The target was a RelE/StbE family mRNA interferase toxin from a type II toxin-antitoxin system of Hyphomicrobiales, possibly just one domain of the protein. The binder was an antibody Fv that sat mostly on the target's loops and the edge of a neighbouring strand.

Target sequence: MPTRTRTAVYPCATSGKSSALNISFTADALADLENIHGFISEHDRQSAQNTIARILQSIAMLEQFPLIGRPGRVRSTRELTIPGLPYFAVYRIASETEVDVIGVLHTRMIYPRQDH

Starting Fv: VH: DVQLQESGPSLVKPSQTLSLTCSVTGDSITSGVWSWIRKFPGNRLEYMGYVSNAGRTYYNPSLKSRISITRDTSKNQYYLDLNSVTTEDTATYYCANLDEGYWGQGTLVTVSA VL: DIVLTQSPATLSVTPGNSVSLSCRASQSVSDRLHWYQQKSHESPRLLIKYASTLESGIPSRFRGRGRGTRFRLSINSVETEDFGMYFCQQLLSEPFTFGGGTKLEIK

Backbone model:
């Protein structure tokens, strides 16, 4: 039952770049950010806030540049190194419109996670 | 080892649709980003577009919406359709993995009346 | 679109000598730049990924350097199998454009 009547041009397909993606965070990724903030805040709350802001700024690039991360250690994931920080984001292109950030990890942490 | 192989007609008439298949062995097309690239006479390379692991597509606007890239994950193949071709679409067409150094051998497609 | 300008267009060299090829981007591409070699009747062969990382199986005489808008590919002691076309490609912003190429030929 193809009931959709569309008369408008689909602008994403003709714009010269792929459509911008929405960025979603999994519960694990949010917990990672809280843990990073908490760990740094024990010594310097302002540095914790700045670190989180820099991580989120880098992740926001995925909205326009979803392929900027390298192929990840886990299949179908990508890894985005956070410039100047010992962190990387793990993400996947989850659909035509969505990027899921599934983790934010220190470069010295064991990855993939064993609790899965 | 991962291998890519282009297949399809080598001669297409103007105004028709150029249709090519890339067959991938040694890896799943659901685990990477898979491109079409063409090389014109005179050694100019043009990035045409891709299909991602999740099925997201990108098309170079230079192709003016004439391009479509699709896939069949059960056959581990992805496809190029280029509509309304002209002689200026004569080129060697390659399928390639975006992130790895895997390219097909290329197939020359001539557009001629 | 990000334009990649390669120079020189043609480079003639006697085997055993070293060469350097240039790729300049119209805007920063960070380190998102790959180098390819393409010999006659072959598909492109990835040499260097992410500006400076040598691809597995590529001889160590190949070296990539650069970041931002200026990139170089060096070949120390050119061998006869090195003659052919060399292309750079940026992978920061779609479309992932290529340079116009440098032809490396025997002098």
């Amino acid at each position: 039952m193809p009931t959709r009547t569309r008369t408008a041009v689909y602008p994403c397909a003709t714009s010269g770049k792929s459509s911008a993606l929405n960025i979603s965070f999994t519960a694990d990724a949010l917990a990672d950010l809280e843990n990073i903030h908490g760990f740094i805040s024990e010594h310097d709350r302002q540095s914790a806030q700045n670190t989180i802001a820099r991580i989120l700024q880098s992740i926001a690039m995925l909205e326009q540049f979803p392929l900027i991360g390298r192929p990840g250690r886990v299949r179908s994931t990508r890894e985005l190194t956070i410039p100047g920080l010992p962190y990387f984001a793990v993400y996947r292109i989850a659909s035509e419109t969505e990027v899921d950030v599934i983790g934010v990890l220190h470069t010295r942490m064991i990855y993939p996670r064993q609790d899965h | 080892d991962v291998q890519l192989q282009e297949s399809g007609p080598s001669l297409v008439k103007p105004s028709q649709t150029l249709s090519l298949t890339c067959s991938v062995t040694g890896d799943s097309i659901t685990s990477g980003v898979w491109s079409w690239i063409r090389k014109f006479p005179g050694n100019r390379l043009e990035y045409m577009g891709y299909v991602s692991n999740a099925g997201r597509t990108y098309y170079n606007p230079s192709l003016k919406s004439r391009i479509s890239i699709t896939r069949d994950t059960s056959k581990n193949q992805y496809y190029l359709d280029l509509n309304s071709v002209t002689t200026e679409d004569t080129a060697t067409y390659y399928c390639a993995n975006l992130d790895e150094g895997y390219w097909g051998q290329g197939t020359l497609v001539t557009v001629s009346a | 679109d990000i334009v990649l300008t390669q120079s020189p267009a043609t480079l003639s060299v006697t085997p055993g000598n070293s060469v350097s090829l240039s790729c300049r981007a119209s805007q920063s591409v960070s380190d998102r730049l790959h180098w390819y070699q393409q010999k006659s009747h072959e598909s492109p062969r990835l040499l260097i990924k992410y500006a400076s990382t040598l691809e597995s199986g590529i001889p160590s005489r190949f070296r990539g350097r650069g970041r931002g808008t200026r990139f170089r590919l060096s070949i120390n002691s050119v061998e006869t199998e090195d003659f052919g076309m060399y292309f750079c490609q940026q992978l920061l912003s779609e479309p992932f454009t290529f340079g116009g190429g440098t032809k490396l030929e025997i002098k």

Every effect described here came from computed structures, and neither structures nor outcomes were confirmed by experiment. Numbering runs sequentially along each chain, without an antibody scheme. H: and L: mark the binder's heavy and light chains, and unprefixed residues belong to the target.

The site had a hydrophobic centre at Leu67 and Ile68, flanked by Arg70, Arg75 and Arg78. Initially H:Val33, H:Tyr50 and L:Phe96 packed on Leu67, while H:Asp27 and H:Asp99 formed salt bridges with Arg75 and Arg78, respectively. CDR-H2 reached across to Ile93, Ser95, Glu96 and the loop around Ser18. Each candidate was compared with the baseline, the best design up to that point.

## Candidate 1: CDR-L1

L:R32H against the baseline: predicted binding favored the variant. L:Arg32 had hydrogen-bonded to the Ile68 backbone, but it also held a positive charge near Arg70. Histidine, shorter and mostly neutral, kept the hydrogen bond, so relief of that repulsion was the likely benefit. This became the baseline.

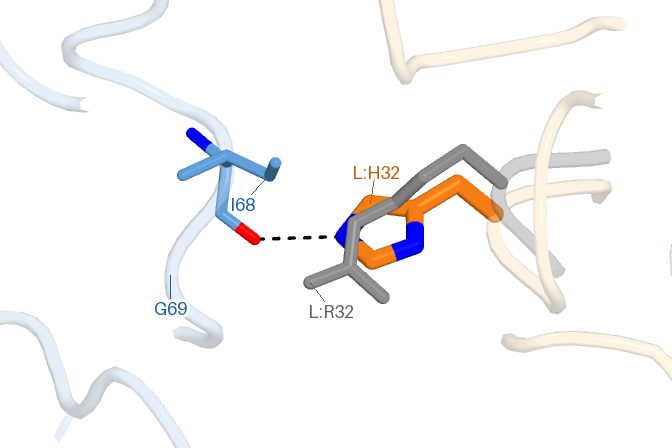
L:R32H beside Ile68 and Gly69, with the old side chain gray, the new one orange and target residues blue. Only one of the repeated predictions is pictured each time, with dashes for its possible hydrogen bonds; the description keeps to bonds found in a majority of the models.

## Candidate 2: CDR-H2, L1 and L3

The variant with H:N53H, H:R56K, L:H32R and L:L92F was predicted to bind far worse, and it was dropped. H:Asn53 had grazed Ile93, L:Leu92 had packed on Ile68, and H:Arg56 had lain on Leu21 while hydrogen-bonding to the Ser19 and Glu96 backbones. No reliable pose emerged to show the new contacts. Restoring arginine near Arg70 plausibly contributed.

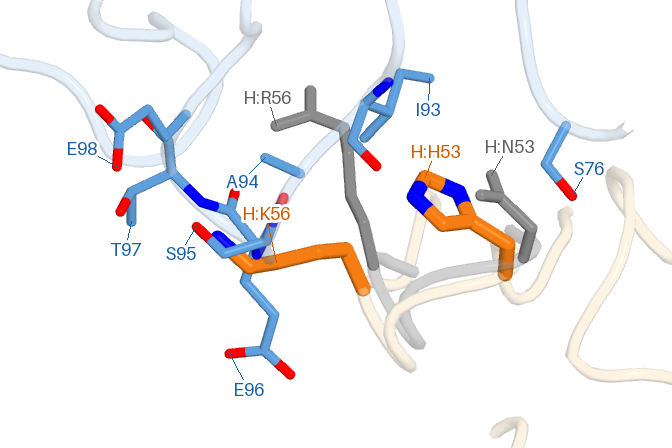
H:R56K and H:N53H, overlaid on the earlier pose, near Ile93, Ser95 and Glu96.

## Candidate 3: CDR-H2, L2 and L3

Carrying H:N53A, H:R56H, L:Y50R and L:S93K, the modelled complex appeared far less stable than the baseline. L:Tyr50 had rested on Arg70 and Pro71, and L:Ser93 had brushed Phe65. Two new cations facing an arginine-rich surface, plus the loss of H:Arg56's reach, could have hurt, but the placement was too uncertain to tell. The baseline stood.

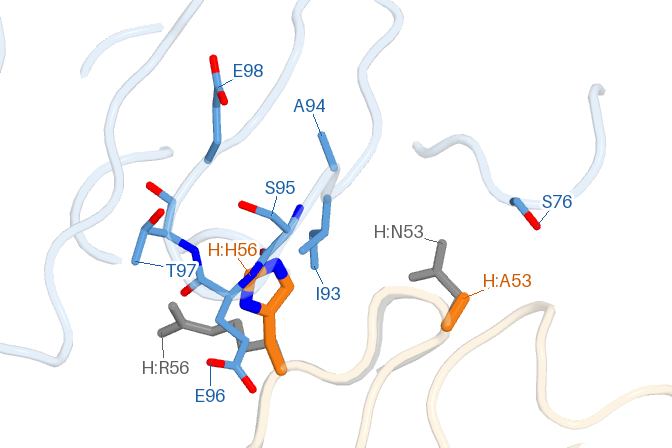
H:R56H and H:N53A, superimposed on the earlier pose, near Ile93, Ser95 and Glu96.

## Candidate 4: The heavy CDRs and CDR-L3

With H:S31Y, H:R56M, H:D99W and L:F96M, predicted engagement of the target waned sharply. The replaced residues had supplied a hydrogen bond to Arg75, backbone hydrogen bonds at Ser19 and Glu96, the Arg78 salt bridge and aromatic packing on Leu67. With so much altered and no trustworthy pose, no single cause stood out. None was kept.

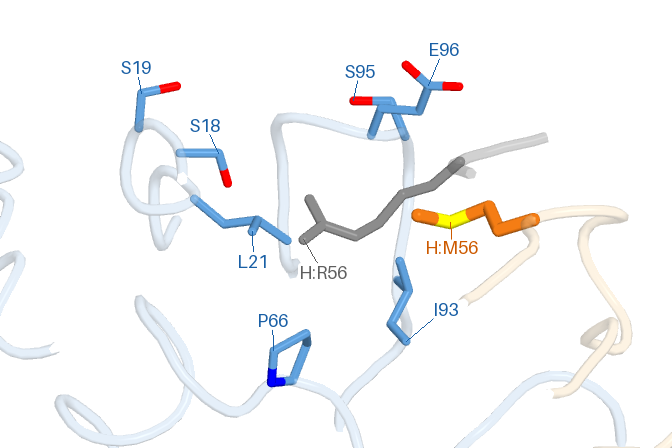
H:R56M among Ser19, Leu21, Pro66 and Glu96.

## Candidate 5: The heavy CDRs and CDR-L1

After H:S31T, H:R56F, H:L98F and L:D31N, predicted binding deteriorated. The pose shifted, with H:Phe98 packing on Leu67, which the leucine had only grazed, and H:Phe56 lying on Ser95 and Glu96 without the arginine's hydrogen bonds. H:Thr31 packed on Arg75 instead of hydrogen-bonding, neutral L:Asn31 gave up a salt bridge to Arg70, and H:Ala54 left Ser95. The new packing apparently did not repay these losses, and the baseline stayed.

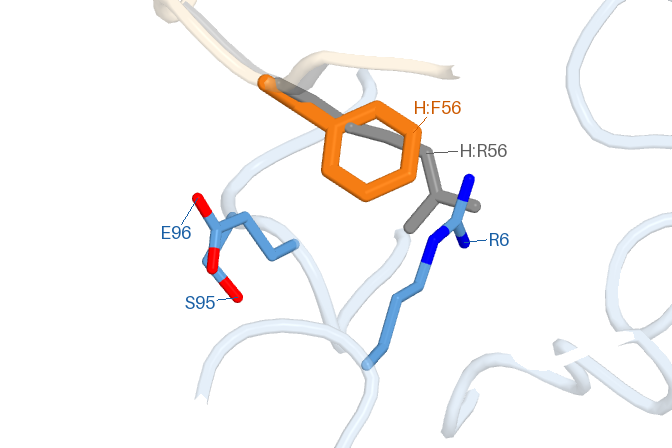
H:R56F near Ser95 and Glu96, with the old binder laid onto the new pose.

## Candidate 6: CDR-H2, H3 and L2

With H:Y50R, H:L98I, H:D99Q and L:Y50F, the binder was expected to grip the target far worse. H:Tyr50, and marginally H:Leu98, had touched Leu67, a poor neighbour for a charged arginine. Glutamine also removed the charge opposite Arg78, while L:Phe50 lacked only a hydroxyl. These remained suspicions, since the Fv could not be placed reliably, and the set was discarded.

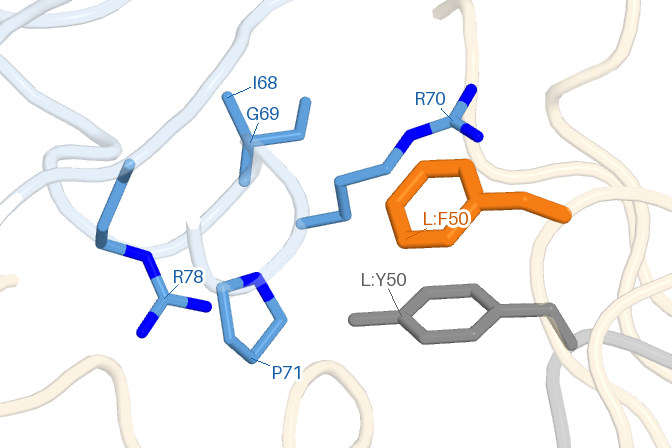
L:Y50F beside Gly69, Arg70 and Pro71.

## Candidate 7: CDR-H2, H3, L2 and L3

H:G55L, H:D99E, L:Y50F and L:L91D against the baseline: a large predicted advantage to the baseline. Glutamate retained the charge that had paired with Arg78 but lengthened the side chain. Meanwhile bulk replaced H:Gly55 beside Glu96, and an acid replaced L:Leu91 at the fringe of hydrophobic Leu67. Lacking a dependable pose, these possible costs could not be separated.

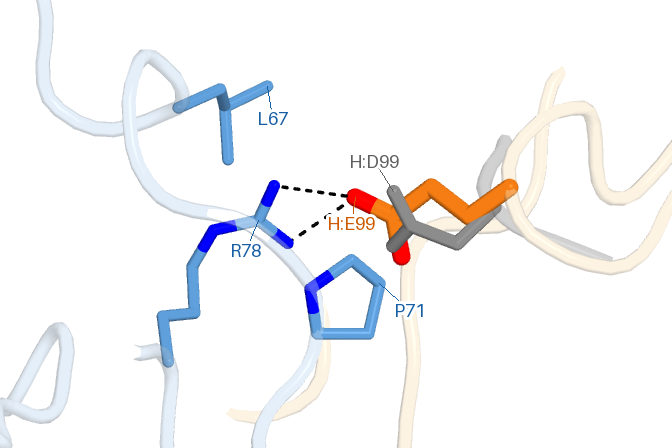
H:D99E with Leu67, Pro71 and Arg78.

## Candidate 8: CDR-H2, H3 and L1

The variant bearing H:S52Y, H:R56Q, H:D99R and L:D31Q was predicted to bind much more weakly and was set aside. It lost the aspartates that had paired with Arg78 and Arg70, reversing the charge of the first. It also put a large ring where H:Ser52 had skimmed Ile93. Poorer charge matching seemed likely, though no credible pose was available to check.

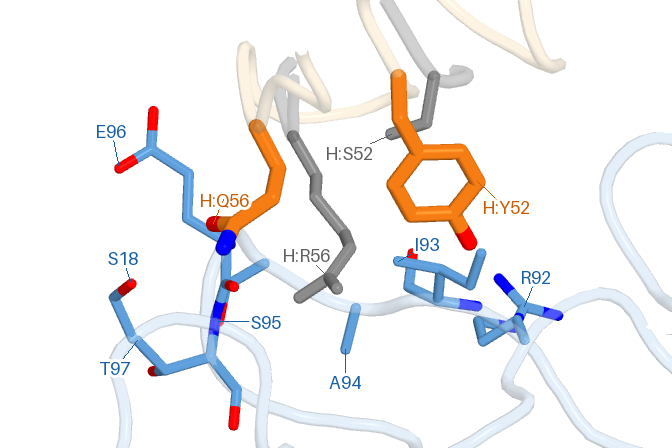
H:R56Q and H:S52Y, overlaid on the earlier pose, near Ser18, Ile93 and Glu96.

## Candidate 9: CDR-H1, H3 and L3

With H:V33I, H:D99G, L:S93G and L:F96V, the computed complex looked far less stable. H:Val33 and L:Phe96 had both packed on Leu67, and now one grew while the other shrank. Glycine left no side chain to meet Pro71 or Arg78. The model settled on no clear arrangement, and the baseline was retained.

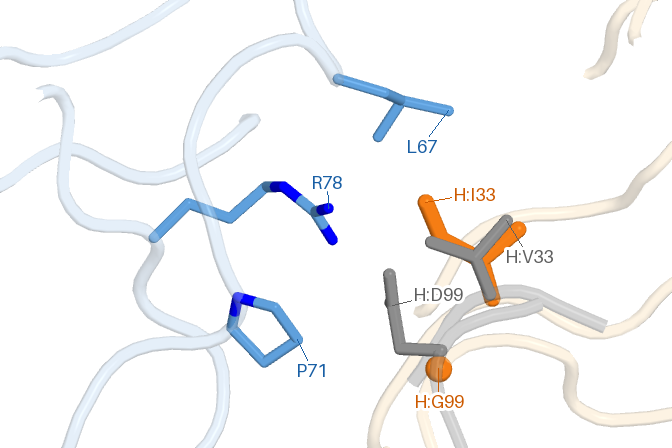
H:V33I and H:D99G, superimposed on the earlier pose, by Leu67, Pro71 and Arg78.

## Candidate 10: CDR-H3, L2 and L3

Under H:D99N, L:Y50R, L:S93A and L:F96L, predicted engagement fell away steeply. An acid that had faced Arg78 became neutral, the ring against Arg70 became a like charge, and the ring on Leu67 became a smaller leucine. Any of these might explain why no convincing pose formed. The edits went no further.

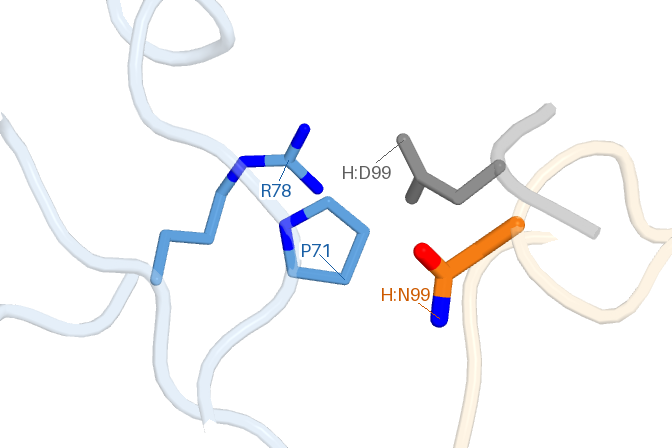
H:D99N, overlaid on the earlier pose, near Pro71 and Arg78.

## Candidate 11: CDR-H2 and L3

Predicted binding worsened after H:A54N and L:L92V. H:Asn54 traded alanine's packing on Ile93 and Ser95 for hydrogen bonds to the Ile93 and Ala94 backbones. The shorter L:Val92 only brushed Phe65 and Ile68, whereas leucine had packed on Ile68. Although H:Ser31 gained contact with Ser76, close nonpolar packing seemed worth more at one or both edited positions. Neither edit was kept.

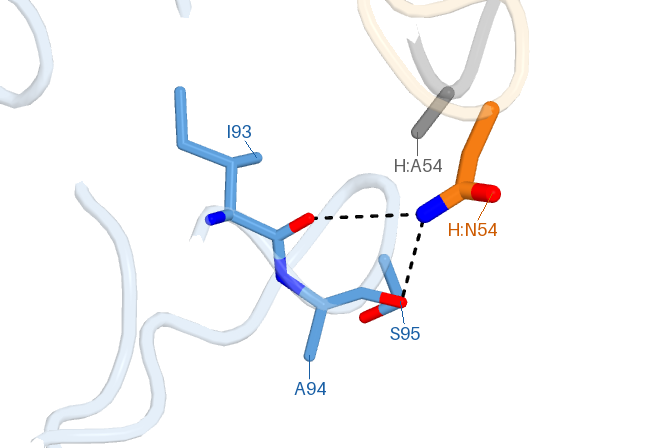
H:A54N against Ile93, Ala94 and Ser95, with the old binder placed on the new pose.

## Candidate 12: CDR-H3

With H:D99N alone, the binder's predicted grip was far worse, so the baseline held. H:Asp99 had packed on Pro71 and formed a salt bridge with Arg78. Asparagine has almost the same shape but no charge, and it left no well-defined pose. That pointed to the salt bridge as an anchor, consistent with the poor showing of every earlier candidate that replaced this aspartate.

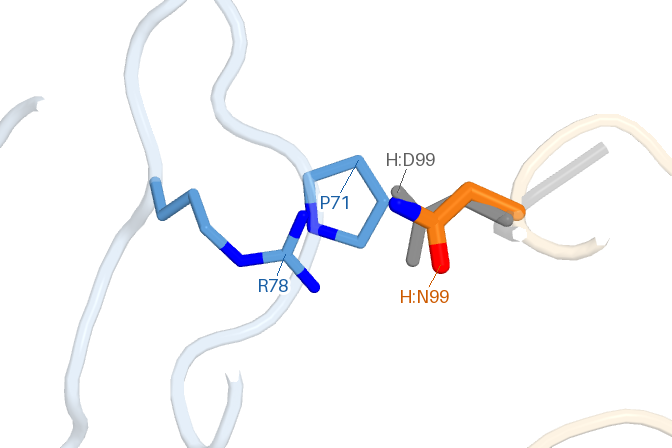
H:D99N, laid onto the earlier pose, with Pro71 and Arg78.

## Candidate 13: CDR-H2 and H3

H:R56L and H:E100Y against the baseline: the predicted advantage went to the variant. H:Leu56 gave up the arginine's backbone hydrogen bonds but packed among Leu21, Pro66, Ile93 and Glu96, a largely nonpolar patch. H:Tyr100 packed on Pro71, as aromatic rings often do with proline, where glutamate had made no lasting contact.

The pose also shifted, adding a backbone hydrogen bond between H:Tyr59 and Gly16 and packing between H:Tyr79 and Arg6. Better packing probably helped, though neither edit could be credited alone. Both entered the baseline.

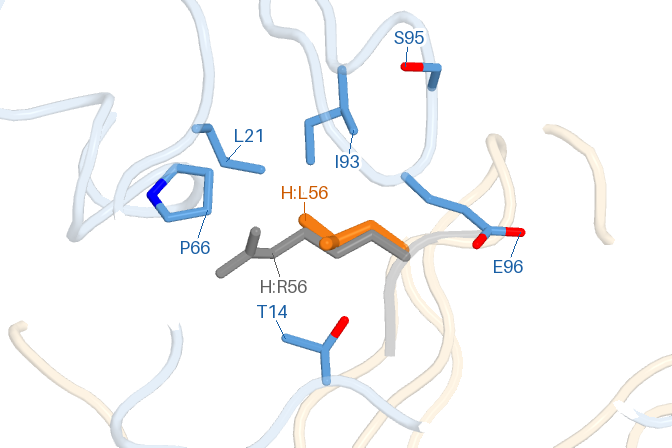
H:R56L among Leu21, Pro66, Ile93 and Glu96, with the old binder laid onto the new pose.

## Candidate 14: CDR-H1 and L3

The variant with H:S31Q, H:G32Q, L:L91S and L:L92F was predicted to bind better. H:Gln31 kept serine's hydrogen bonds to Arg75 and Ser76, while adding packing on Arg75 and a backbone hydrogen bond with Ser76. L:Phe92 covered Ile68 as leucine had, L:Ser91 just reached Leu67, and H:Gln32 made no persistent contact.

Elsewhere H:Ser52 gained packing on Ile93 and L:Ser93 lost it on Phe65. The longer polar side chain at H:31 offered a plausible but unisolated explanation. All four edits were carried forward.

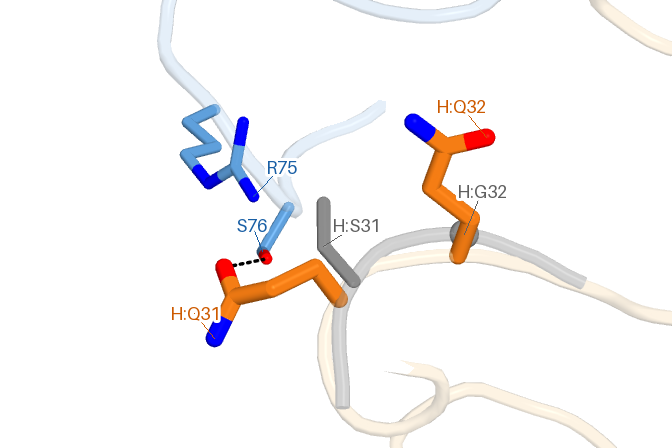
H:S31Q and H:G32Q near Arg75 and Ser76.

## Candidate 15: CDR-H2

Carrying H:G55P, H:L56Y, H:Y58F and H:Y59N, the modelled complex appeared less stable than the baseline. In a shifted pose, H:Tyr56 reached Lys17 and hydrogen-bonded to the Ser19 backbone but lost Pro66. H:Phe58 kept Lys17 and lost Gly16, H:Ser52 left Ile93, and H:Pro55 made only glancing contact.

There were gains too, as H:Asn59 and H:Thr57 made backbone hydrogen bonds with Gly16 and Ser18, respectively, and H:Ala54 packed on Ala94. The contacts therefore did not clearly explain the decline, and the baseline remained.

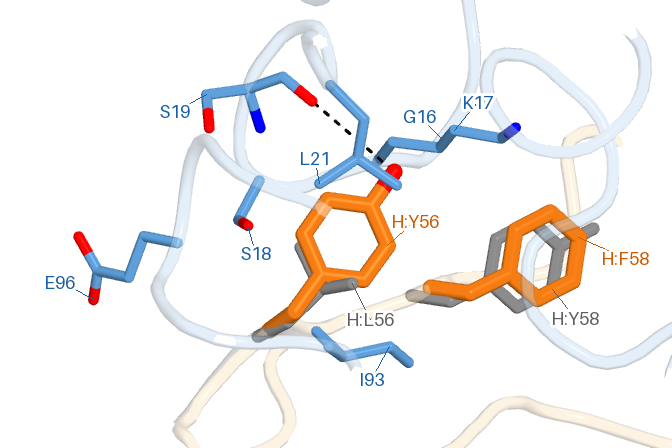
H:L56Y and H:Y58F near Gly16, Lys17, Ser19 and Leu21.

## Candidate 16: The heavy CDRs

With H:Q31D, H:A54S, H:L56I and H:Y100F, predicted engagement dropped drastically. These conservative-looking edits shortened and charged the side chain at Arg75 and Ser76, added a hydroxyl against Ile93, moved a branch point beside Leu21 and removed a hydroxyl from the ring on Pro71. No secure pose remained to show which mattered, and none was adopted.

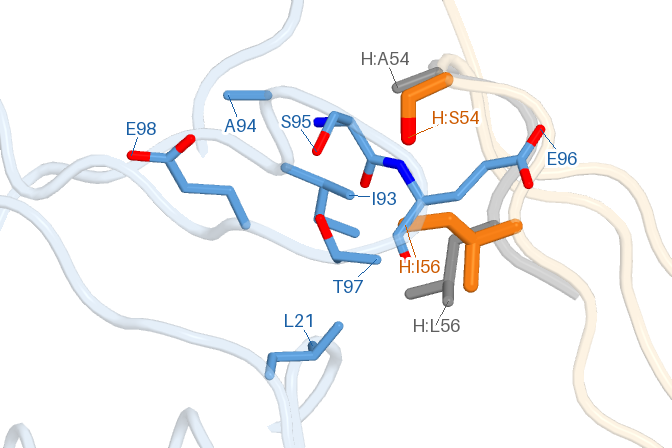
H:L56I and H:A54S, overlaid on the earlier pose, near Leu21, Ile93, Ser95 and Glu96.

## The resulting design

The best design overall was candidate 14, which carried H:S31Q, H:G32Q, H:R56L, H:E100Y, L:R32H, L:L91S and L:L92F. It had a confidently modelled interface and was predicted to bind far better than the starting Fv.

Final Fv: VH: DVQLQESGPSLVKPSQTLSLTCSVTGDSITQQVWSWIRKFPGNRLEYMGYVSNAGLTYYNPSLKSRISITRDTSKNQYYLDLNSVTTEDTATYYCANLDYGYWGQGTLVTVSA VL: DIVLTQSPATLSVTPGNSVSLSCRASQSVSDHLHWYQQKSHESPRLLIKYASTLESGIPSRFRGRGRGTRFRLSINSVETEDFGMYFCQQSFSEPFTFGGGTKLEIK

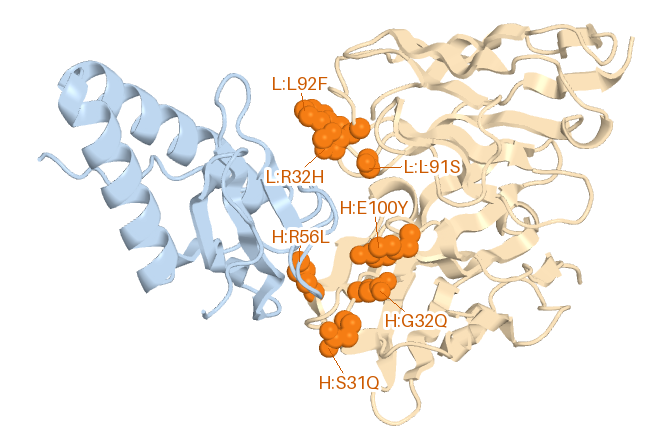
The whole final complex, with the target pale blue, the binder pale orange and side chains that differ from the start as orange spheres.

The predictions favored a hydrophobic centre with a charge-matched rim. H:Val33, H:Tyr50 and L:Phe96 covered Leu67, and leucine or phenylalanine at L:92 covered Ile68. Around them, H:Asp27 paired with Arg75, L:Asp31 with Arg70, L:Glu94 with Lys17 and H:Asp99 with Arg78. The firmest lessons came from single edits, which favored keeping aspartate at H:99 and using histidine rather than arginine at L:32.

With less certainty, the predictions favored leucine at H:56 against Leu21, Pro66 and Ile93, a small nonpolar residue at H:54, tyrosine at H:100 on Pro71, and glutamine at H:31 beside Arg75 and Ser76. They argued against neutralizing the acids, placing positive charge near the target's arginines, or thinning the packing on Leu67 and Ile68. Extra hydrogen bonds along CDR-H2 were no guarantee of better predicted binding.